# Mutating a nanobody against a RelE/ParE family toxin

The target is a bacterial RelE/ParE family toxin from a type II toxin-antitoxin system.

Target sequence: MNGKRITIVETSVFTRRVEKLLNAEEREALVDYLAANPEAGDVMEDLGGIRKVRFAAKGKGKSGGARVIYFYHSDATPLYALTIYAKNEKADLSGDDRKAMRAVVEAIKASWKSRR

Starting nanobody, numbered sequentially along its chain: QVQLQESGGGLVQAGGSLRLSCAASGNISLILEAGWYRQAPGKERELVASIPLFESPHYADSVKGRFTISRDNAKNTVYLQMNSLKPEDTAVYYCAADLLLGPRSPPGSDDGYDYWGQGTQVTVSS

Computed backbone of the complex, before any changes:
Amino acid sequence: MNGKRITIVETSVFTRRVEKLLNAEEREALVDYLAANPEAGDVMEDLGGIRKVRFAAKGKGKSGGARVIYFYHSDATPLYALTIYAKNEKADLSGDDRKAMRAVVEAIKASWKSRR
Amino acid sequence: QVQLQESGGGLVQAGGSLRLSCAASGNISLILEAGWYRQAPGKERELVASIPLFESPHYADSVKGRFTISRDNAKNTVYLQMNSLKPEDTAVYYCAADLLLGPRSPPGSDDGYDYWGQGTQVTVSS
């Protein structure tokens, strides 16, 4: 039994997009889901631990479902909710998207080392 | 104290090009999301281009095909390449960004960006 609560840190990108894609009830459910299931998402190849998980929104969302991109290393560090998009909005990540994600992971890890 | 610093503005003839740069200074932190806004005299500030972290860039209709926003994460810098400039592009151009690490602005702002530059003048003569 893990006695440590998982902190969820939202990027500004995630915050802005989730407000457009999910109502307040659905957003709360997503946050609860990620906190309870930090390893549910598939690890994306060659992105340093970034995961993708599908979240099925109930209610009248335009997407009917969403994909959440997040970084989770361990229960000793926050889960970083990086972005969210509708399932029909984006089929795959571009090379520029993947470079940006690697840069985010590197910056997060660097922030842990500078705080030792 | 994180500050955004614009550079590359100036005077250019119609049809010319300029490249604006925006870098975060002070604490070195990754620009997470950024945009370029402009404000001409007597007009409201408008979004020109934005480059979200995980999405394709967005452009105002008035600049599509002429302006390109890009980023270089190794230099932590965002660029606005402005080609085929017109007198109507004359304005003060502002960089705005959120950083991965650092203080956040209060929620509820329409623009939503935490940090803004002081602006750089672009003047396009006929």

Every structure and outcome here is a computational prediction, not an experimental measurement.

## 1. p.Glu55Gln and p.Asp98Trp

This mutant is predicted to bind more weakly than the parent sequence. In the parent, Glu55 in CDR2 forms a salt bridge with target Arg17, while Asp98 in CDR3 pairs with target Arg16 and hydrogen-bonds to Ser12. The mutant cannot be placed reliably on the toxin. Both acidic groups facing these arginines are gone, but either mutation could be responsible.

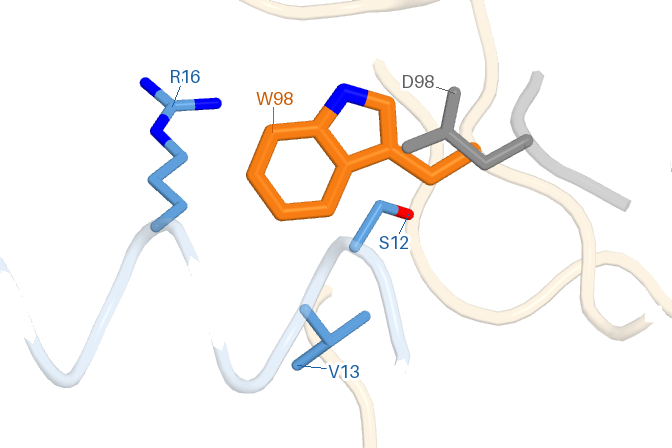
The p.Asp98Trp site beside target Ser12, Val13 and Arg16, with the old side chain gray, the new one orange and target residues blue. Here and below, any dashes link polar atoms that lie close in one sampled model; the discussion ignores those that don't recur across predictions.

## 2. p.Leu53Val and p.Leu100Tyr

Predicted affinity decreases. Leu53 in CDR2 originally rests against target Val13, and Leu100 in CDR3 against a nonpolar helix face made of target Val104, Ala107 and Ile108. Valine may reach too little and tyrosine may crowd the helix, though the mutant's position is too uncertain to tell.

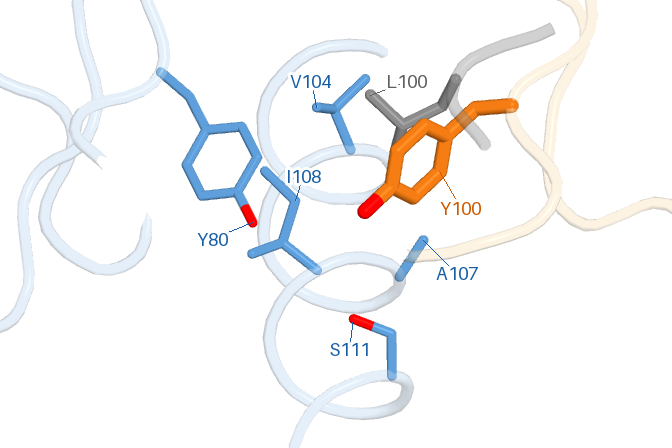
p.Leu100Tyr with target Val104, Ala107 and Ile108.

## 3. p.Phe54Gln

This mutation is predicted to be severely damaging. The CDR2 phenylalanine lies against target Thr83, Ala100 and Met101, between a strand and a helix, and with glutamine no convincing binding arrangement emerges. A polar amide is probably a poor substitute for a hydrophobic group on this largely nonpolar surface.

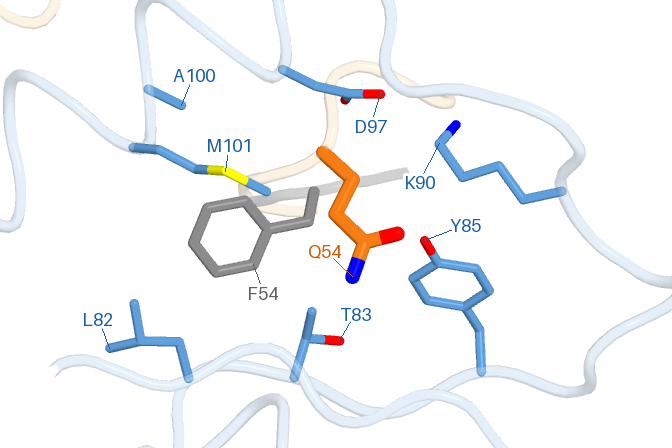
p.Phe54Gln, laid onto the parent's pose, near target Thr83, Ala100 and Met101.

## 4. p.Leu30Arg and p.Arg104Lys

The result is a poorer predicted binder. In the parent sequence, Leu30 in CDR1 covers target Ala103, Val104 and Ala107, while the nanobody's CDR3 Arg104 touches target Ser12 and hydrogen-bonds to the backbone of Glu10. The new contacts are unresolved. A charge may be unwelcome on the nonpolar helix, or lysine may fail to reproduce arginine's hydrogen bond.

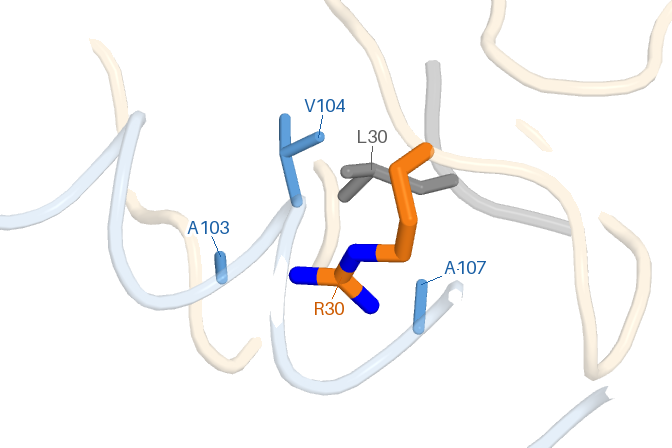
p.Leu30Arg beside target Ala103, Val104 and Ala107.

## 5. p.Glu33Asp and p.Phe54Val

Together these mutations are predicted to be tolerated, with little change, so the parent sequence stays. In CDR1, the shorter Asp33 still touches target Val13 but loses the salt bridge to Arg16. Val54 trades phenylalanine's contacts for one with target Asp97, and neighboring Leu53 picks up target Met101. A smaller hydrophobic residue therefore seems workable at position 54, at least in this pairing, perhaps because its neighbor takes over some packing.

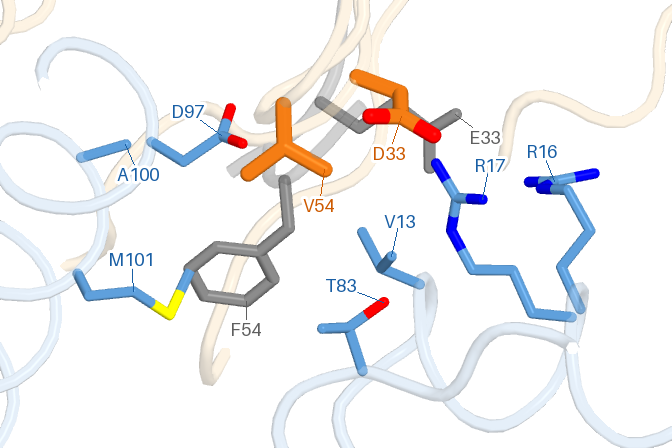
p.Phe54Val and p.Glu33Asp with target Val13, Arg16, Asp97 and Met101.

## 6. p.Leu32Phe and p.Leu100Tyr

The mutant is expected to bind more weakly, and it has no dependable placement on the target. Aromatic rings replace both Leu32 in CDR1, which lay against target Thr11 and Val13, and Leu100 on the target's helix. Extra bulk may fit badly at either site. Tyr100 has now appeared in two weaker predicted binders, though never alone.

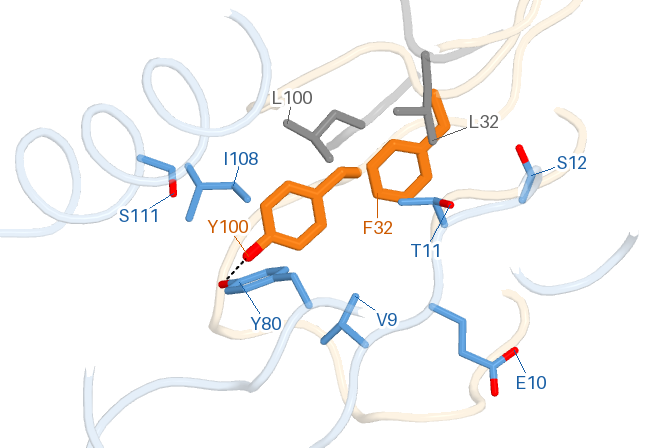
p.Leu100Tyr and p.Leu32Phe near target Thr11, Ser12, Tyr80 and Ile108.

## 7. p.Asp111Ser

Predicted affinity is essentially unchanged, and the mutation is not carried forward. Neither aspartate nor serine at this CDR3 position keeps a steady contact with the toxin, so the charge appears dispensable in this parent sequence.

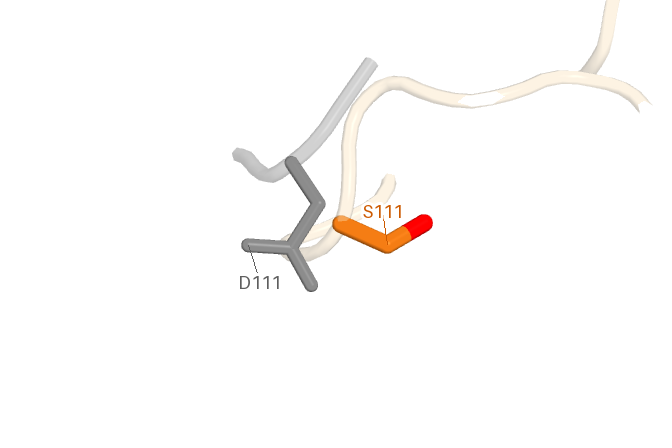
p.Asp111Ser, with no target residue close enough to be drawn.

## 8. p.Leu100Phe and p.Asp111Glu

This pair is predicted to be damaging, and the modelled complex becomes uncertain. Since the nanobody's position 111 had no steady contact and accepted serine, suspicion falls on Phe100. Phenylalanine lacks tyrosine's hydroxyl, which suggests that the ring's size or shape is what suits target Val104, Ala107 and Ile108 poorly.

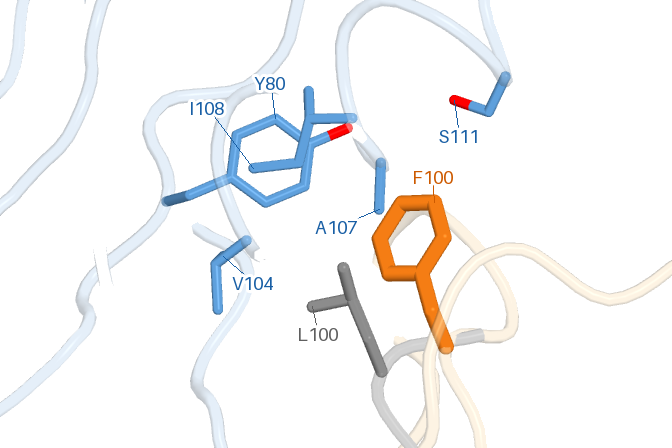
p.Leu100Phe with target Val104, Ala107 and Ile108.

## 9. p.Leu30Gly and p.Phe54Gly

Predicted affinity decreases sharply. Glycine strips away the side chains that covered target Ala103, Val104 and Ala107 from CDR1, and Thr83, Ala100 and Met101 from CDR2. No clear docking remains. Lost hydrophobic packing and floppier loops are plausible causes, but this mutant cannot divide the cost between the two positions.

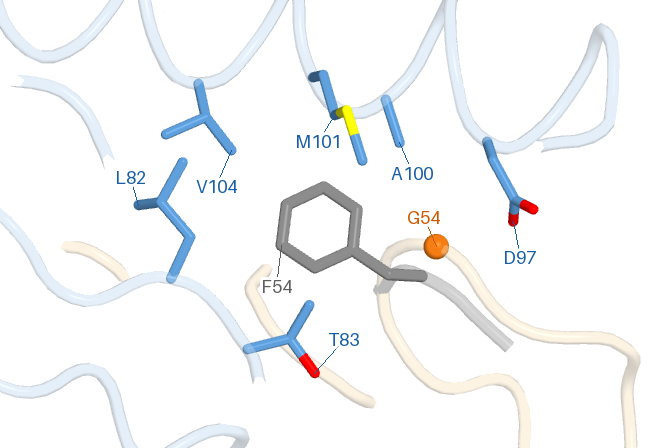
p.Phe54Gly, laid onto the parent's pose, near target Thr83, Ala100 and Met101.

## 10. p.Leu32Arg and p.Leu101Met

These mutations give a poorer predicted binder, whose contacts cannot be assigned with confidence. Leu101 in CDR3 only grazed target Ser111, and methionine is a mild replacement. The likelier problem is Arg32, which puts a long, charged side chain where leucine fitted against target Thr11 and Val13.

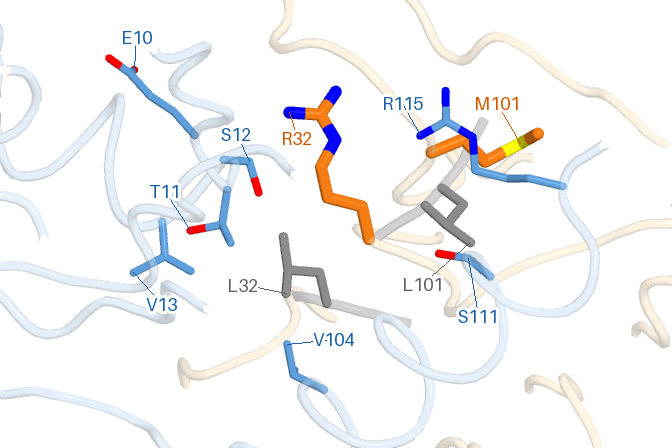
p.Leu32Arg and p.Leu101Met with target Thr11, Val13 and Ser111.

## 11. p.Glu55Trp and p.Tyr113Asp

Weaker binding is predicted, again without a trustworthy arrangement of the complex. Tryptophan gives up the Glu55 salt bridge to target Arg17 and adds considerable bulk. Tyr113 in CDR3 had no steady target contact, but it could help shape its loop, so neither mutation can be blamed alone.

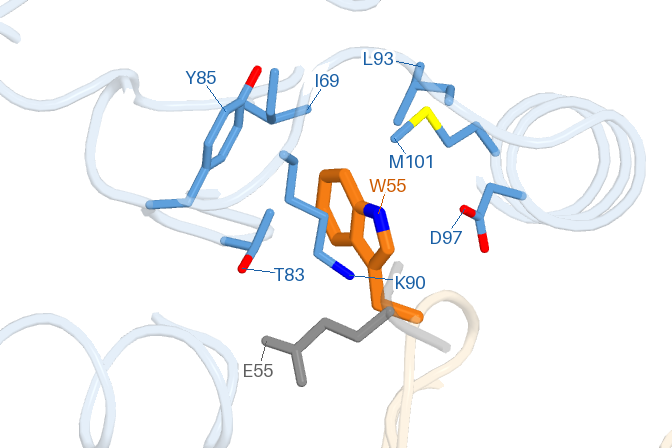
p.Glu55Trp near target Tyr85, Lys90 and Leu93.

## 12. p.Glu55Leu and p.Gly112Asp

This mutant is predicted to bind much more tightly and becomes the parent sequence. Glu55 had paired with target Arg17 but also sat near the like charge of target Glu89. Leu55 instead nestles against target Tyr85, Glu89 and Lys90. In CDR3, Asp112 only brushes target Arg16, where glycine made a backbone hydrogen bond. Elsewhere, Phe54 gains target Ile69, and the nanobody's Asp111 forms a salt bridge with target Lys20.

Exchanging repulsion for nonpolar packing is a plausible explanation. Glutamine and tryptophan also removed the charge without a predicted gain, so leucine's moderate size and hydrophobicity may matter. Each came with a different second mutation, however, and Asp112 may share the credit here.

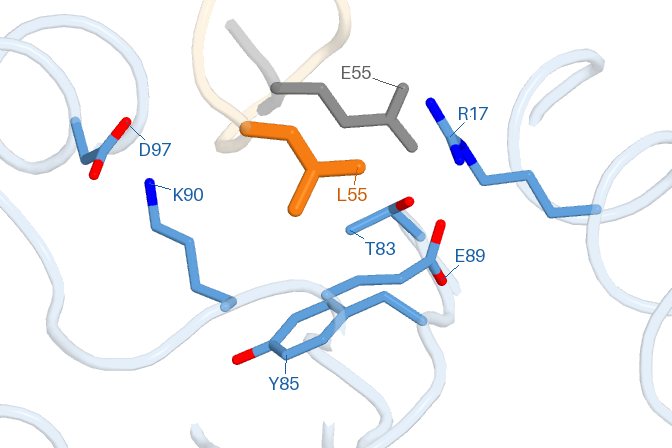
p.Glu55Leu with target Arg17, Tyr85, Glu89 and Lys90.

## 13. p.Phe54Gly

The mutation is predicted to be highly damaging. In the new parent sequence, Phe54 contacts target Ile69, Thr83, Ala100 and Met101, and its backbone hydrogen-bonds to target Lys90. With glycine, the nanobody no longer settles into a definite position. This single mutation supports the inference from glutamine and valine that position 54 needs a hydrophobic side chain.

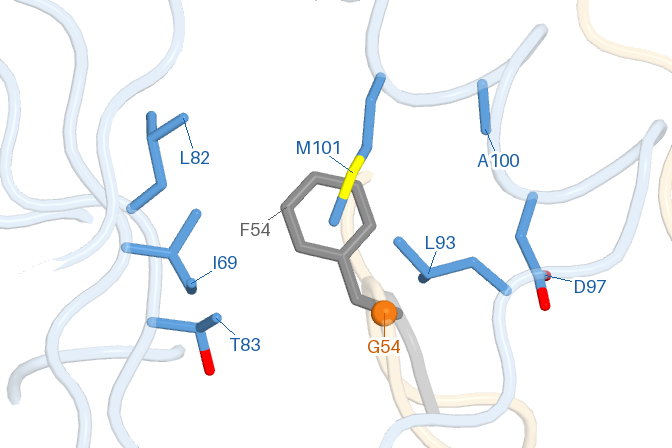
p.Phe54Gly with target Ile69, Thr83, Ala100 and Met101.

## 14. p.Leu30Pro and p.Ser109Pro

The pair is predicted to be advantageous, and both prolines enter the parent sequence. Pro30 keeps leucine's contacts with target Val104 and Ala107 but leaves Ala103. Position 109 in CDR3 has no steady target contact before or after. Packing shifts nearby: Leu32 gains target Val104, and Leu53 gains target Leu82 and Met101. Meanwhile, Phe54 loses target Ala100, and both Phe54 and Leu55 let go of target Lys90.

Unlike arginine or glycine, proline offers the helix a compact nonpolar ring. Either proline could also stiffen its loop, and their contributions cannot be separated.

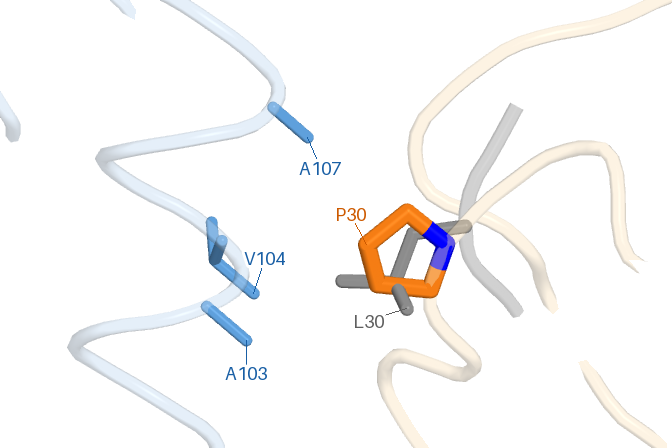
p.Leu30Pro beside target Ala103, Val104 and Ala107.

## 15. p.Glu33Ala

Predicted affinity increases, and the mutation is kept. In the parent sequence, Glu33 lies against target Val13 and forms salt bridges with Arg16 and Arg17, whereas alanine makes only slight contact with Val13. CDR3 now engages target Arg16 through an Asp114 salt bridge and an Asp111 backbone hydrogen bond. The nanobody's Arg71, Arg104 and Asp110 lose contacts with target Ala100, Glu10 and Lys20, respectively.

The contacts alone do not clearly explain the gain, although a small residue may give CDR3 better access to Arg16. The tolerated Asp33 mutant also suggested that this position's salt bridge is expendable.

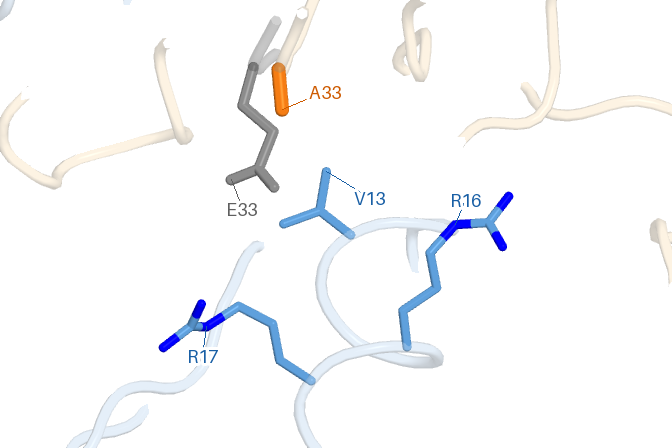
p.Glu33Ala with target Val13, Arg16 and Arg17.

## What the predictions favor

The best design overall carries p.Leu30Pro, p.Glu33Ala, p.Glu55Leu, p.Ser109Pro and p.Gly112Asp. It is predicted to bind far more tightly than the starting nanobody, with a confidently modelled interface.

Final sequence: QVQLQESGGGLVQAGGSLRLSCAASGNISPILAAGWYRQAPGKERELVASIPLFLSPHYADSVKGRFTISRDNAKNTVYLQMNSLKPEDTAVYYCAADLLLGPRSPPGPDDDYDYWGQGTQVTVSS

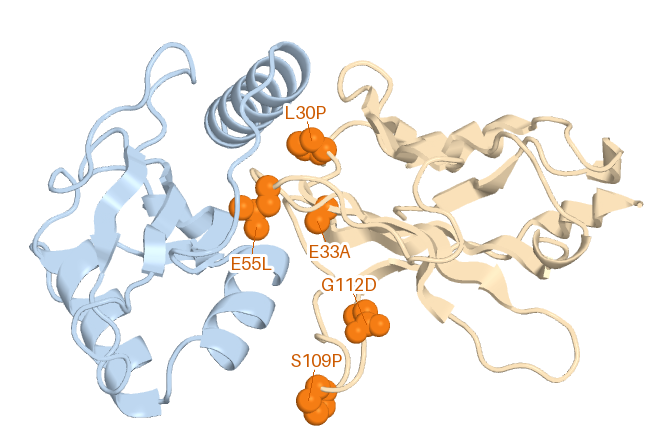
The final complex, with the target pale blue, the nanobody pale orange and side chains that differ from the start as orange spheres.

The predictions favor a hydrophobic CDR2, above all at position 54. In the final model, Phe54 sits among target Met44, Ile69, Tyr85, Ala91, Leu93 and Met101. Beside it, Leu53 covers target Leu82, Thr83 and Met101, and Leu55 meets target Tyr85 and Glu89. The backbones of Phe54 and Ser56 hydrogen-bond to those of target Asp92 and Lys90, respectively.

The target's helix face at Val104, Ala107 and Ile108 appears to prefer modest aliphatic side chains, supplied by Pro30, Leu32 and Leu100, with Leu32 also covering target Thr11 and Val13. Around target Ser12 and Arg16, the models favor polar partners from CDR3. Asp98 and Asp114 form salt bridges with the arginine, Asp111 and Asp112 add backbone hydrogen bonds, and a small alanine is preferred to glutamate at CDR1 position 33.

The clearest changes to avoid are glycine and glutamine at nanobody position 54. On weaker evidence from paired mutations, the predictions also disfavor aromatic rings at 32, 55 or 100, arginine at 30 or 32, tryptophan in place of Asp98, and an acidic side chain at 55, close to target Glu89.